# Reshaping a nanobody against a DUF6471 domain-containing protein

A tyrosine, flanked in sequence by an arginine and a lysine, was the only aromatic residue in a largely helical site that mixed charged and hydrophobic side chains. The site belonged to the target, a DUF6471 domain-containing protein from Betaproteobacteria, possibly represented here by a single domain.

Target sequence: MNRSPSKSVLLPQSYEAWELTAKELIETEMMRRNIRYKELSRMLEKVGIEESPGQINRKVNRKRFSAAFLLACLVAMGAKTISLE

Starting nanobody: EVQLVESGGGVVQPGRSLRLSCAASGFTFSEGSMHWVRQAPGKGLEWIGNIIRSVIYRYNPSLKSLVTISRDDSTNTLYLQMNSLRAEDTAIYYCARLGDDDDVDDDDDGPRAYWGKGTLVTVSS

Predicted complex (target, then binder):
Amino acid sequence: MNRSPSKSVLLPQSYEAWELTAKELIETEMMRRNIRYKELSRMLEKVGIEESPGQINRKVNRKRFSAAFLLACLVAMGAKTISLE
Amino acid sequence: EVQLVESGGGVVQPGRSLRLSCAASGFTFSEGSMHWVRQAPGKGLEWIGNIIRSVIYRYNPSLKSLVTISRDDSTNTLYLQMNSLRAEDTAIYYCARLGDDDDVDDDDDGPRAYWGKGTLVTVSS
């Protein structure tokens, strides 16, 4: 039996699910733009943020990064909007 | 071993619908995230959408009205339903898996991703 959600967005139902969503925002943008941690590290440096590729990897995978880190990553990669759907 | 096998591609006429499948094995289907991504000739990768932890669905806003992602937990299969296909939808369609947060391989230069071989969809009259 296929579990087929509607096209409407199902909101995360726990704090942990919101943390995963935040991680996914960064990772999806990296995937869309073919950006790797080494390149993201250089991009963050241009906006005044010093993060090594290893530091980025750890923050993204632990999902406990600040809102400022999230915004900086997205802007550094060239995102003008984010989809919360 | 993680394996992702796409199928269902082929030549279709404009205006028709097509459902692609991704048979998945070698991991817990309900953990992490799975994605559909396509690449048109001479273009970069275009993210279509994903399913996170088997319950949260997200879509590329530009494609949301044209596609629907679904799954079958009994067969560990991810689906992409595409409607009203047009020539610009011609692409190789890939299924991909991003690992969960316990993947701490510092030698990776990005999110750990596993990709299928892709399935070609050609929309042509």
């Amino acid at each position: 039996m296929n579990r087929s959600p509607s096209k409407s967005v199902l909101l995360p139902q726990s704090y942990e699910a919101w943390e995963l969503t935040a991680k996914e925002l960064i990772e999806t943008e990296m995937m869309r733009r073919n950006i790797r941690y080494k390149e993201l590290s250089r991009m963050l440096e241009k906006v005044g943020i010093e993060e090594s590729p290893g530091q980025i990897n750890r923050k993204v995978n632990r999902k406990r990064f600040s809102a400022a880190f999230l915004l900086a990553c997205l802007v550094a990669m060239g995102a003008k909007t984010i989809s919360l759907e | 071993e993680v394996q992702l096998v796409e199928s269902g591609g082929g030549v279709v006429q404009p205006g028709r619908s097509l459902r692609l499948s991704c048979a998945a094995s070698g991991f817990t289907f309900s953990e992490g995230s799975m994605h559909w991504v396509r690449q048109a000739p001479g273009k970069g990768l275009e993210w279509i959408g994903n399913i996170i932890r088997s319950v949260i669905y997200r879509y590329n806003p530009s494609l949301k009205s044209l596609v629907t992602i679904s799954r079958d937990d009994s067969t560990n299969t991810l689906y992409l339903q595409m409607n009203s296909l047009r020539a610009e939808d011609t692409a190789i369609y890939y299924c991909a898996r991003l690992g969960d947060d316990d993947d701490v391989d510092d030698d990776d230069d990005g999110p750990r991703a596993y990709w299928g071989k892709g399935t070609l969809v050609t929309v042509s009259s």

Every structure was predicted and every binding outcome inferred from those predictions, with nothing measured. Numbering runs sequentially along each chain rather than by an antibody scheme, and CDR1 to CDR3 are the binder's variable loops.

## Round 1: Leu98Phe + Asp100Arg

The starting design had no reliable pose, so its residues had no assignable contacts. Adding a ring and reversing a charge in its CDR3 was predicted to leave binding about the same. The pose remained uncertain, and the start was retained.

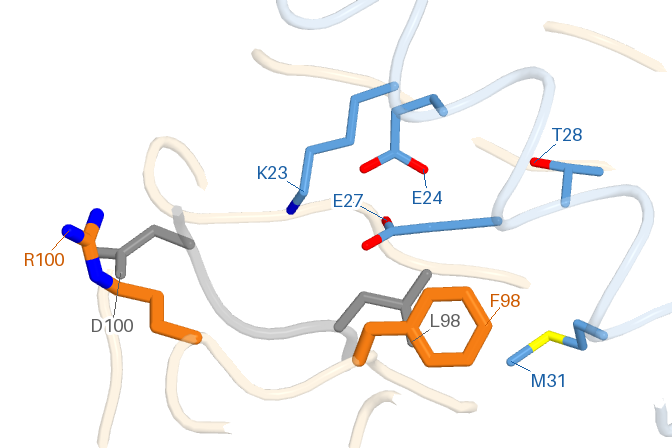
Leu98Phe + Asp100Arg, with old side chains in gray, new ones in orange, and target residues including Glu27 and Met31 in blue. Each close-up shows one of several predicted models, with close polar atoms joined by dashes; the text counts only contacts that most of the models share.

## Round 2: Arg53Tyr + Asp101Lys + Asp109Gly

A CDR2 arginine became aromatic, while CDR3 lost two acids. Expected binding hardly moved, and the changes were dropped. Contacts nevertheless emerged: Tyr53 lay against target Pro12, Ala17 and Leu20, and Gly109 formed a backbone-to-backbone hydrogen bond with target Tyr37.

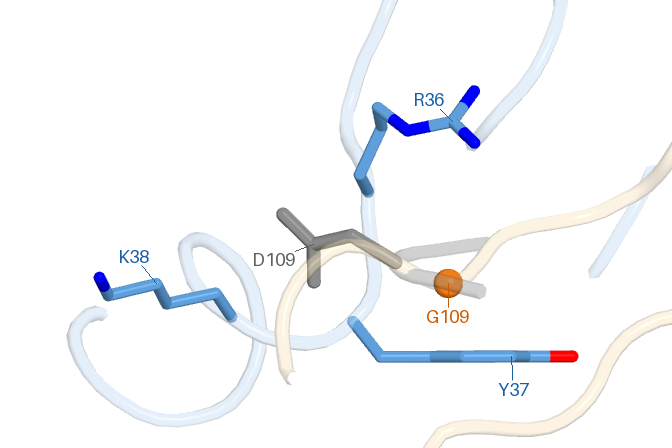
Asp109Gly with target Arg36, Tyr37 and Lys38.

## Round 3: Arg53Gln + Tyr57Ile

Removing a charge and a ring from CDR2 was expected neither to help nor to hurt. Gln53 rested on target Ala17 and Leu20, while Ile57 only grazed target Lys7, Ser8, Val9 and Glu85, perhaps too lightly to matter.

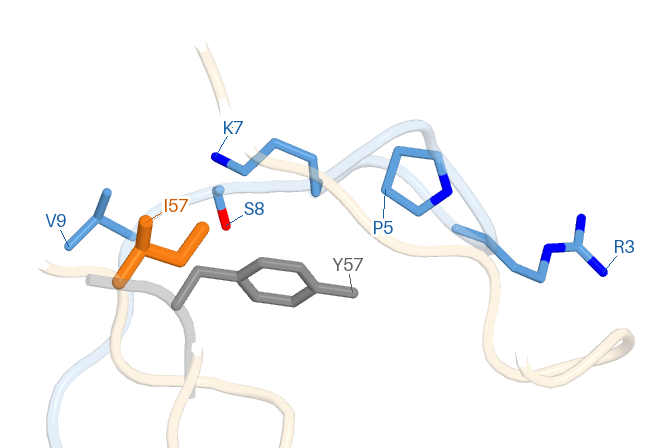
Tyr57Ile with target residues including Lys7, Ser8 and Val9.

## Round 4: Ser33Asp + Tyr57Thr + Arg58Asn

CDR1 received an acid, and two large CDR2 residues became small polar ones. The combination was predicted to weaken binding. No dependable pose emerged to explain why.

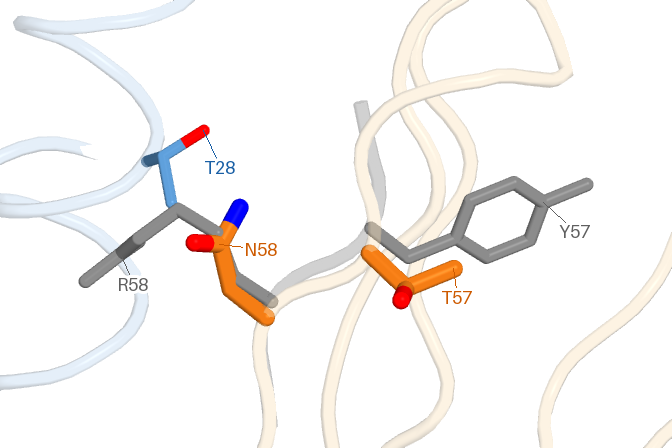
Tyr57Thr + Arg58Asn with target Thr28, the old binder superimposed on the new pose.

## Round 5: Arg53Phe + Asp105Glu

Phenylalanine replaced the CDR2 arginine, and a CDR3 acid grew by one carbon. Predicted binding was essentially unchanged. Glu105 found no lasting partner, while Phe53 met target Ala17 and Leu20, a hydrophobic patch that tyrosine and glutamine had also reached without evident gain.

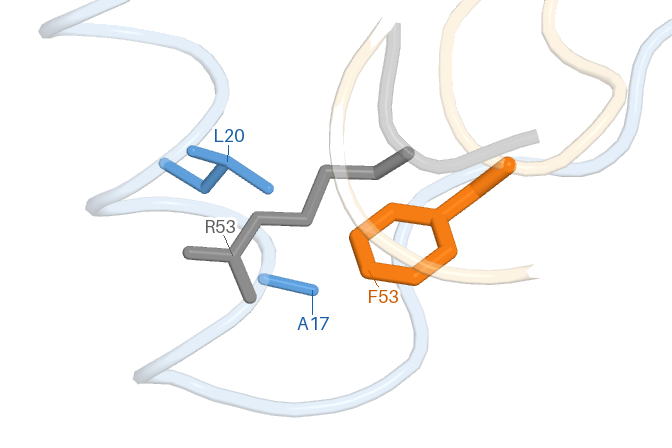
Arg53Phe with target Ala17 and Leu20, the old binder superimposed on the new pose.

## Round 6: Asn50Tyr + Leu98Gly + Asp101Tyr

Tyrosines entered CDR2 and CDR3, and binder position 98 lost its side chain. Together these changes were expected to hurt. With the binder's placement still unresolved, none could be singled out.

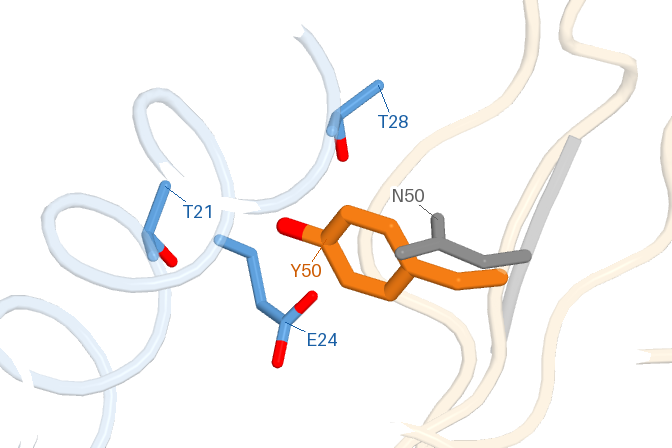
Asn50Tyr with target Thr21, Glu24 and Thr28.

## Round 7: Asp109Ile + Pro111Tyr

Late in CDR3, an acid became hydrophobic and a proline became aromatic. This made little difference to predicted binding and yielded no trustworthy pose.

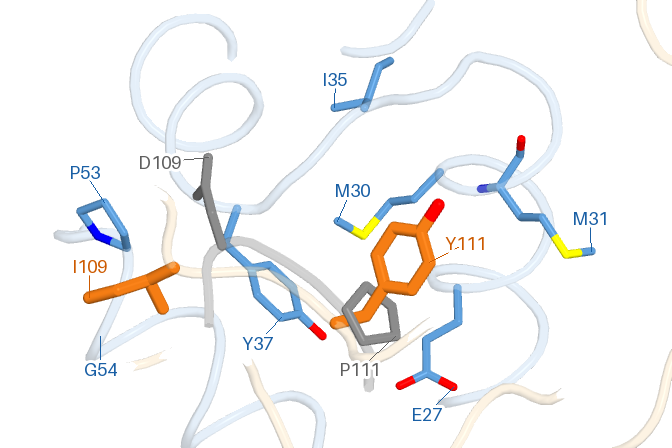
Asp109Ile + Pro111Tyr with target residues including Glu27, Met30 and Tyr37.

## Round 8: Ile56Met + Leu98Gln

Flexible side chains replaced two branched ones in CDR2 and CDR3. The expected effect was neutral, again without a settled pose. The start remained the best design so far.

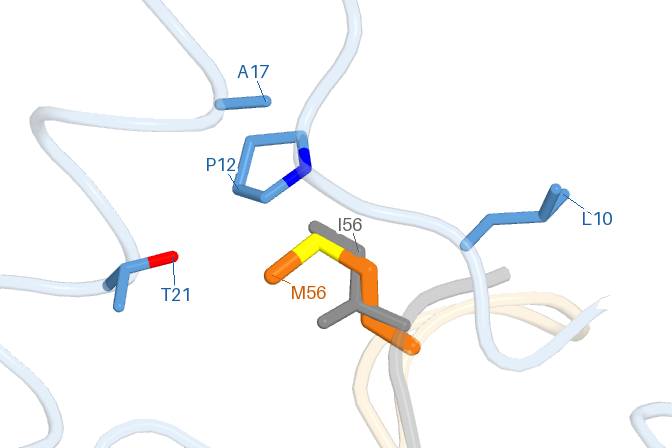
Ile56Met with target Leu10, Pro12, Ala17 and Thr21.

## Round 9: Tyr57Thr

Binder Tyr57, whose contacts were unknown, became threonine on its own. This was predicted to strengthen binding, giving a new best design so far.

Thr57 lay against Leu10 in a target loop, pairing backbone to backbone and also hydrogen bonding to that residue's main chain through its side chain. Threonine favors an extended backbone and holds a hydroxyl close to it, which may explain a gain not seen with isoleucine in round 3. The loss in round 4 probably involved the accompanying changes.

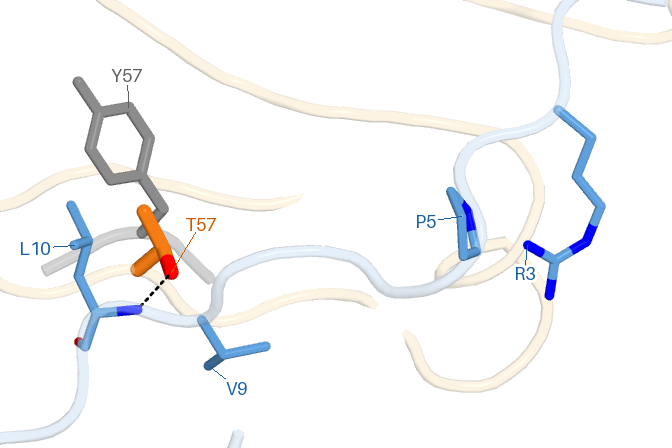
Tyr57Thr with target Arg3, Pro5, Val9 and Leu10.

## Round 10: Asp101Ser + Asp109Val

In CDR3, Asp101 had only brushed target Asn61, while Asp109 had leaned on target Arg36 and paired with the backbone of target Tyr37. Replacing both was expected to help, and both changes were carried forward.

Ser101 hydrogen bonded to target Glu27 and Asn61. Val109 kept the backbone pairing and settled against Tyr37, while binder Asp108 gained contact with target Lys38. A neutral hydroxyl plausibly suited the vicinity of Glu27 better than an acid, although neither change was tested alone.

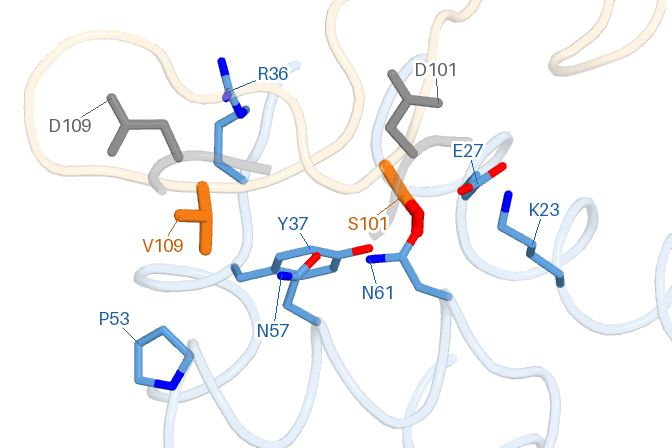
Asp101Ser + Asp109Val with target residues including Glu27, Tyr37 and Asn61.

## Round 11: Asn50Ser + Asp106Leu

Asn50 in CDR2 had hydrogen bonded to target Glu24, whereas Asp106 in CDR3 had no regular partner. The prediction was for weaker binding, and the pair was discarded.

Ser50 preserved the bond, and Leu106 stayed unengaged. The cost may have been indirect, since binder His35 left target Thr28, binder Thr57 lost a hydrogen bond to target Leu10, and binder Asp107 lost its salt bridge to target Lys38.

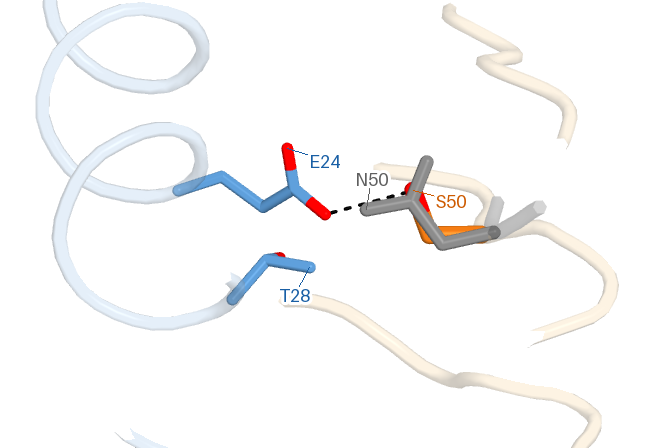
Asn50Ser with target Glu24 and Thr28.

## Round 12: Ser54Asp

Ser54 in CDR2 had skimmed target Leu10. An acid here left predicted binding about level and was not adopted. Asp54 was equally peripheral, which probably explained the tolerance, although binder Val67 lost a hydrogen bond to target Lys7.

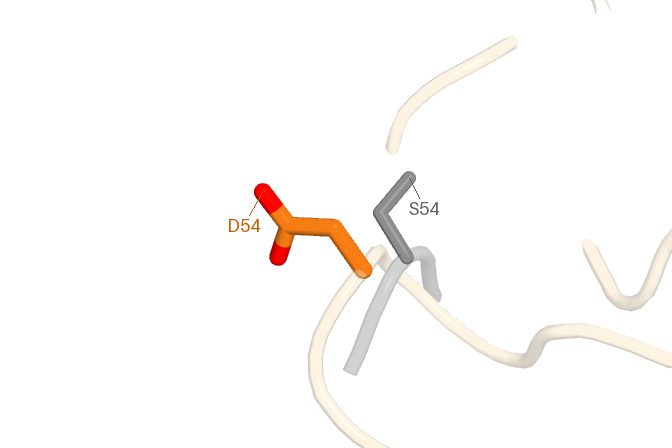
Ser54Asp, with no target residue near enough to be drawn.

## Round 13: Arg53Gln + Val55Tyr + Val109Asp

In CDR2, Arg53 had rested on target Leu20, and Val55 had scarcely reached target Leu10 and Leu11. In CDR3, Val109 had held target Tyr37. The three changes were predicted to strengthen binding and entered the best design so far.

Gln53 stayed on Leu20, and the larger Tyr55 pressed against Leu10. The restored Asp109 kept the Tyr37 backbone pairing and added hydrogen bonds along target Arg36 to Lys38, a basic stretch suited to an acid. These gains apparently outweighed contacts lost by binder Thr57 and Asp108, but the credit could not be divided.

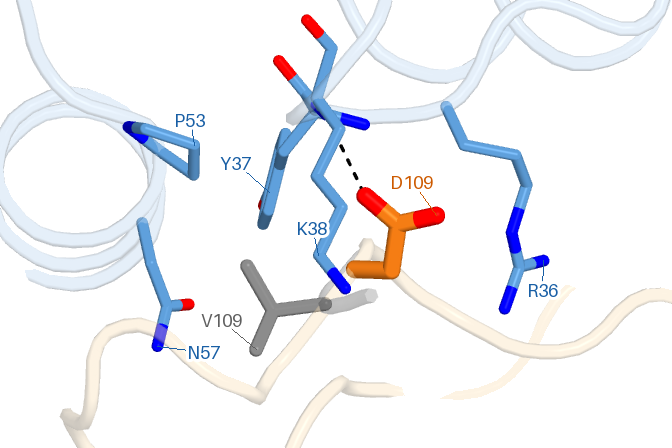
Val109Asp with target residues including Arg36, Tyr37 and Lys38.

## Round 14: Ile52Leu + Leu98Met + Asp106Leu

Ile52 in CDR2 had touched target Leu20 and Glu24. In CDR3, Leu98 had covered target Glu27 and Met31, and Asp106 had no stable contact. This set was expected to hurt greatly.

Leu52 kept only Glu24, Met98 kept both partners, and Leu106 found none. The binder shifted, gaining some contacts but separating its His35 from target Thr28 and its Arg58 from target Leu84 and Glu85. That rearrangement may have caused the loss.

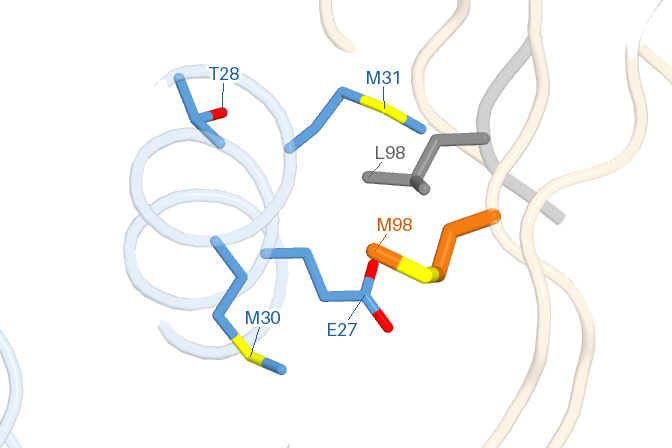
Leu98Met with target Glu27, Thr28, Met30 and Met31.

## Round 15: Arg58Ile + Asp100Trp + Asp108Leu

Arg58 in CDR2 had lain against target Leu25, Leu84 and Glu85 and hydrogen bonded to the backbone of target Ser83. In CDR3, Asp108 had touched target Asn57, while Asp100 had no consistent partner. Binding was predicted to weaken sharply, and no reliable pose survived. Exchanging three charges for hydrophobic groups may have removed interactions that oriented the binder.

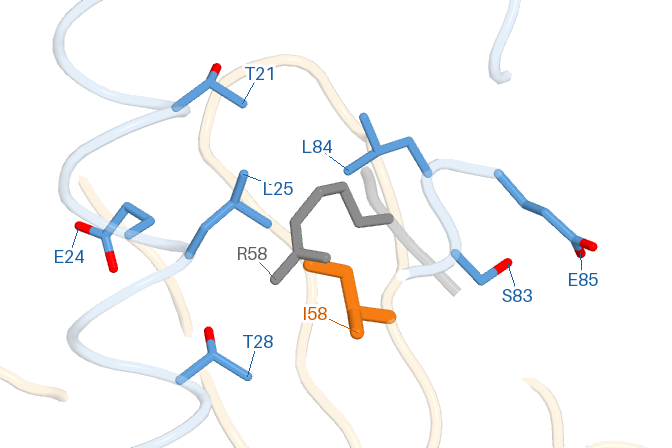
Arg58Ile with target residues including Leu25, Ser83, Leu84 and Glu85.

## Round 16: Ser33Leu

Ser33 in CDR1 had made only glancing contact with target Glu24. This single change was expected to hurt severely.

Leu33 pressed onto Glu24, and binder Trp47 reached target Met31, but binder Tyr59 and Pro61 both lost target Ser83. A bulky hydrophobic group probably fitted poorly beside the acid and disturbed the interface farther away.

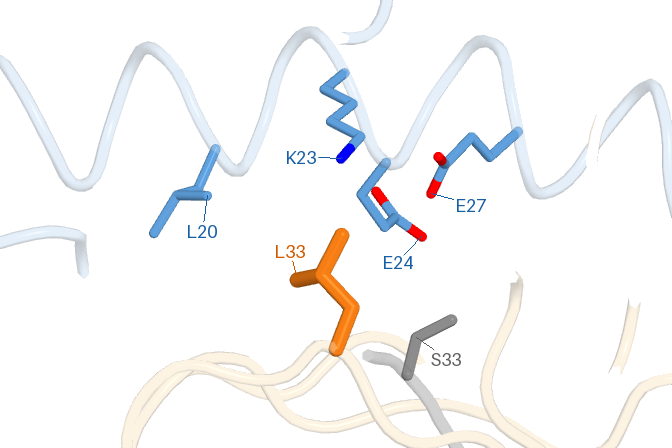
Ser33Leu with target Leu20, Lys23, Glu24 and Glu27.

## Round 17: Ile52Leu + Arg58Asn

In the round 13 design, still the best so far, Ile52 spanned target Leu20 and Glu24, and Arg58 reached target Leu25 and the target's last three residues. Changing both was predicted to strengthen binding, and the pair was kept.

The pose shifted, placing Leu52 on target Glu24 and Asn58 on target Thr28. Binder Ser33 gained a backbone hydrogen bond to Glu24, and binder Trp47 met target Met31, while binder His35, Ile56 and Tyr59 gave up contacts. A closer fit along the helix may have repaid those losses. Both changes had appeared in unfavorable combinations, so their value probably depended on context.

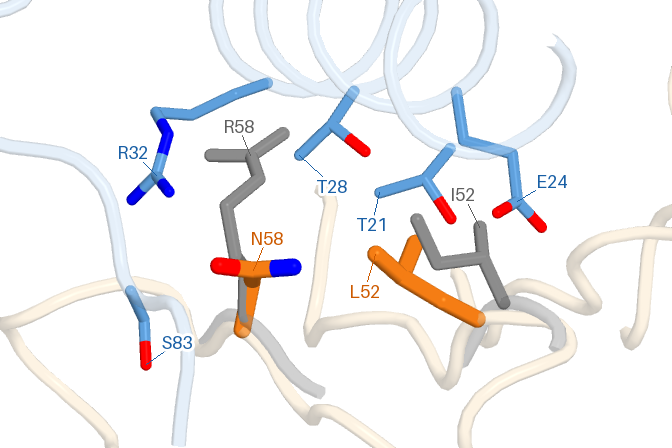
Ile52Leu + Arg58Asn with target residues including Glu24 and Thr28, the old binder superimposed on the new pose.

## Round 18: Phe29Val + Asp106Leu

Neither Phe29 in CDR1 nor Asp106 in CDR3 had held a persistent target contact. Replacing them was predicted to weaken binding greatly.

The new residues were also unengaged, yet the pose moved. Binder Asp109 gained a backbone bond to target Lys38, but binder Ser33, Ile56 and Asp100 lost contacts with target Glu24, Ser83 and Asn61, respectively. Direct contacts at the changed positions did not explain this, though altered loop shape might.

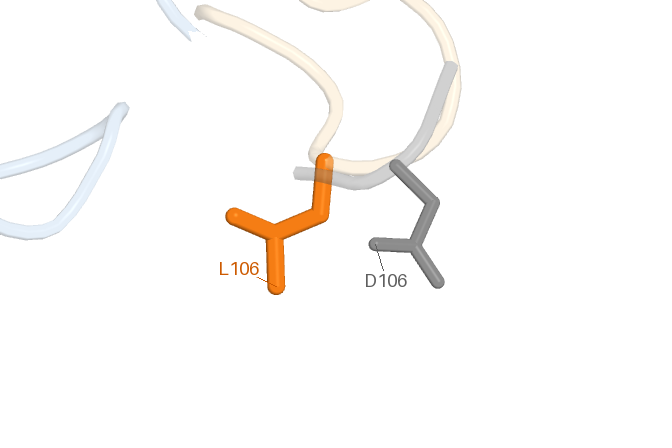
Asp106Leu, with the old binder superimposed on the new pose and no target residue near enough to be drawn.

## The final design

The round 17 design was the best overall, with a confidently modelled interface and far stronger predicted binding than the start. It carried Ile52Leu + Arg53Gln + Val55Tyr + Tyr57Thr + Arg58Asn + Asp101Ser.

Final sequence: EVQLVESGGGVVQPGRSLRLSCAASGFTFSEGSMHWVRQAPGKGLEWIGNILQSYITNYNPSLKSLVTISRDDSTNTLYLQMNSLRAEDTAIYYCARLGDSDDVDDDDDGPRAYWGKGTLVTVSS

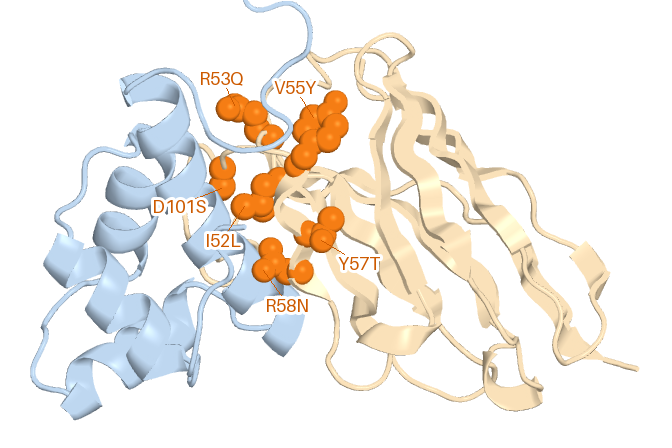
The final complex, with the target pale blue, the binder pale orange, and side chains differing from the start as orange spheres.

## What the predictions favored

The modelled interface centered on the target helix from Leu20 to Arg32. The predictions favored small polar binder residues here, with Ser33 hydrogen bonding to target Glu24 and Asn50 to target Thr28. Binder Trp47, Leu52 and Leu98 supplied hydrophobic packing, supported by His35, Gln53 and Asn58, while Ile56 covered the target's C-terminus. Threonine at binder position 57 gave the only gain traced to a single change, although neither it nor Tyr55 remained among the final contacts.

Around target Tyr37, the favored binder offered nonpolar Val104 and Pro111, together with Asp109, which paired with the tyrosine's backbone and formed a salt bridge to target Arg36. Glycine and valine at 109 also supported the backbone pairing. Nearby, the binder's small, neutral Ser101 bonded to target Asn57 and Asn61, and its Asp100 paired with target Lys23 despite the like charge of target Glu27.

The predictions argued most directly against leucine at binder position 33. They also disfavored every combination containing Asp106Leu, including the one with Phe29Val, and the joint replacement of binder charges at 58, 100 and 108 by hydrophobic groups, although none of those changes was tested alone.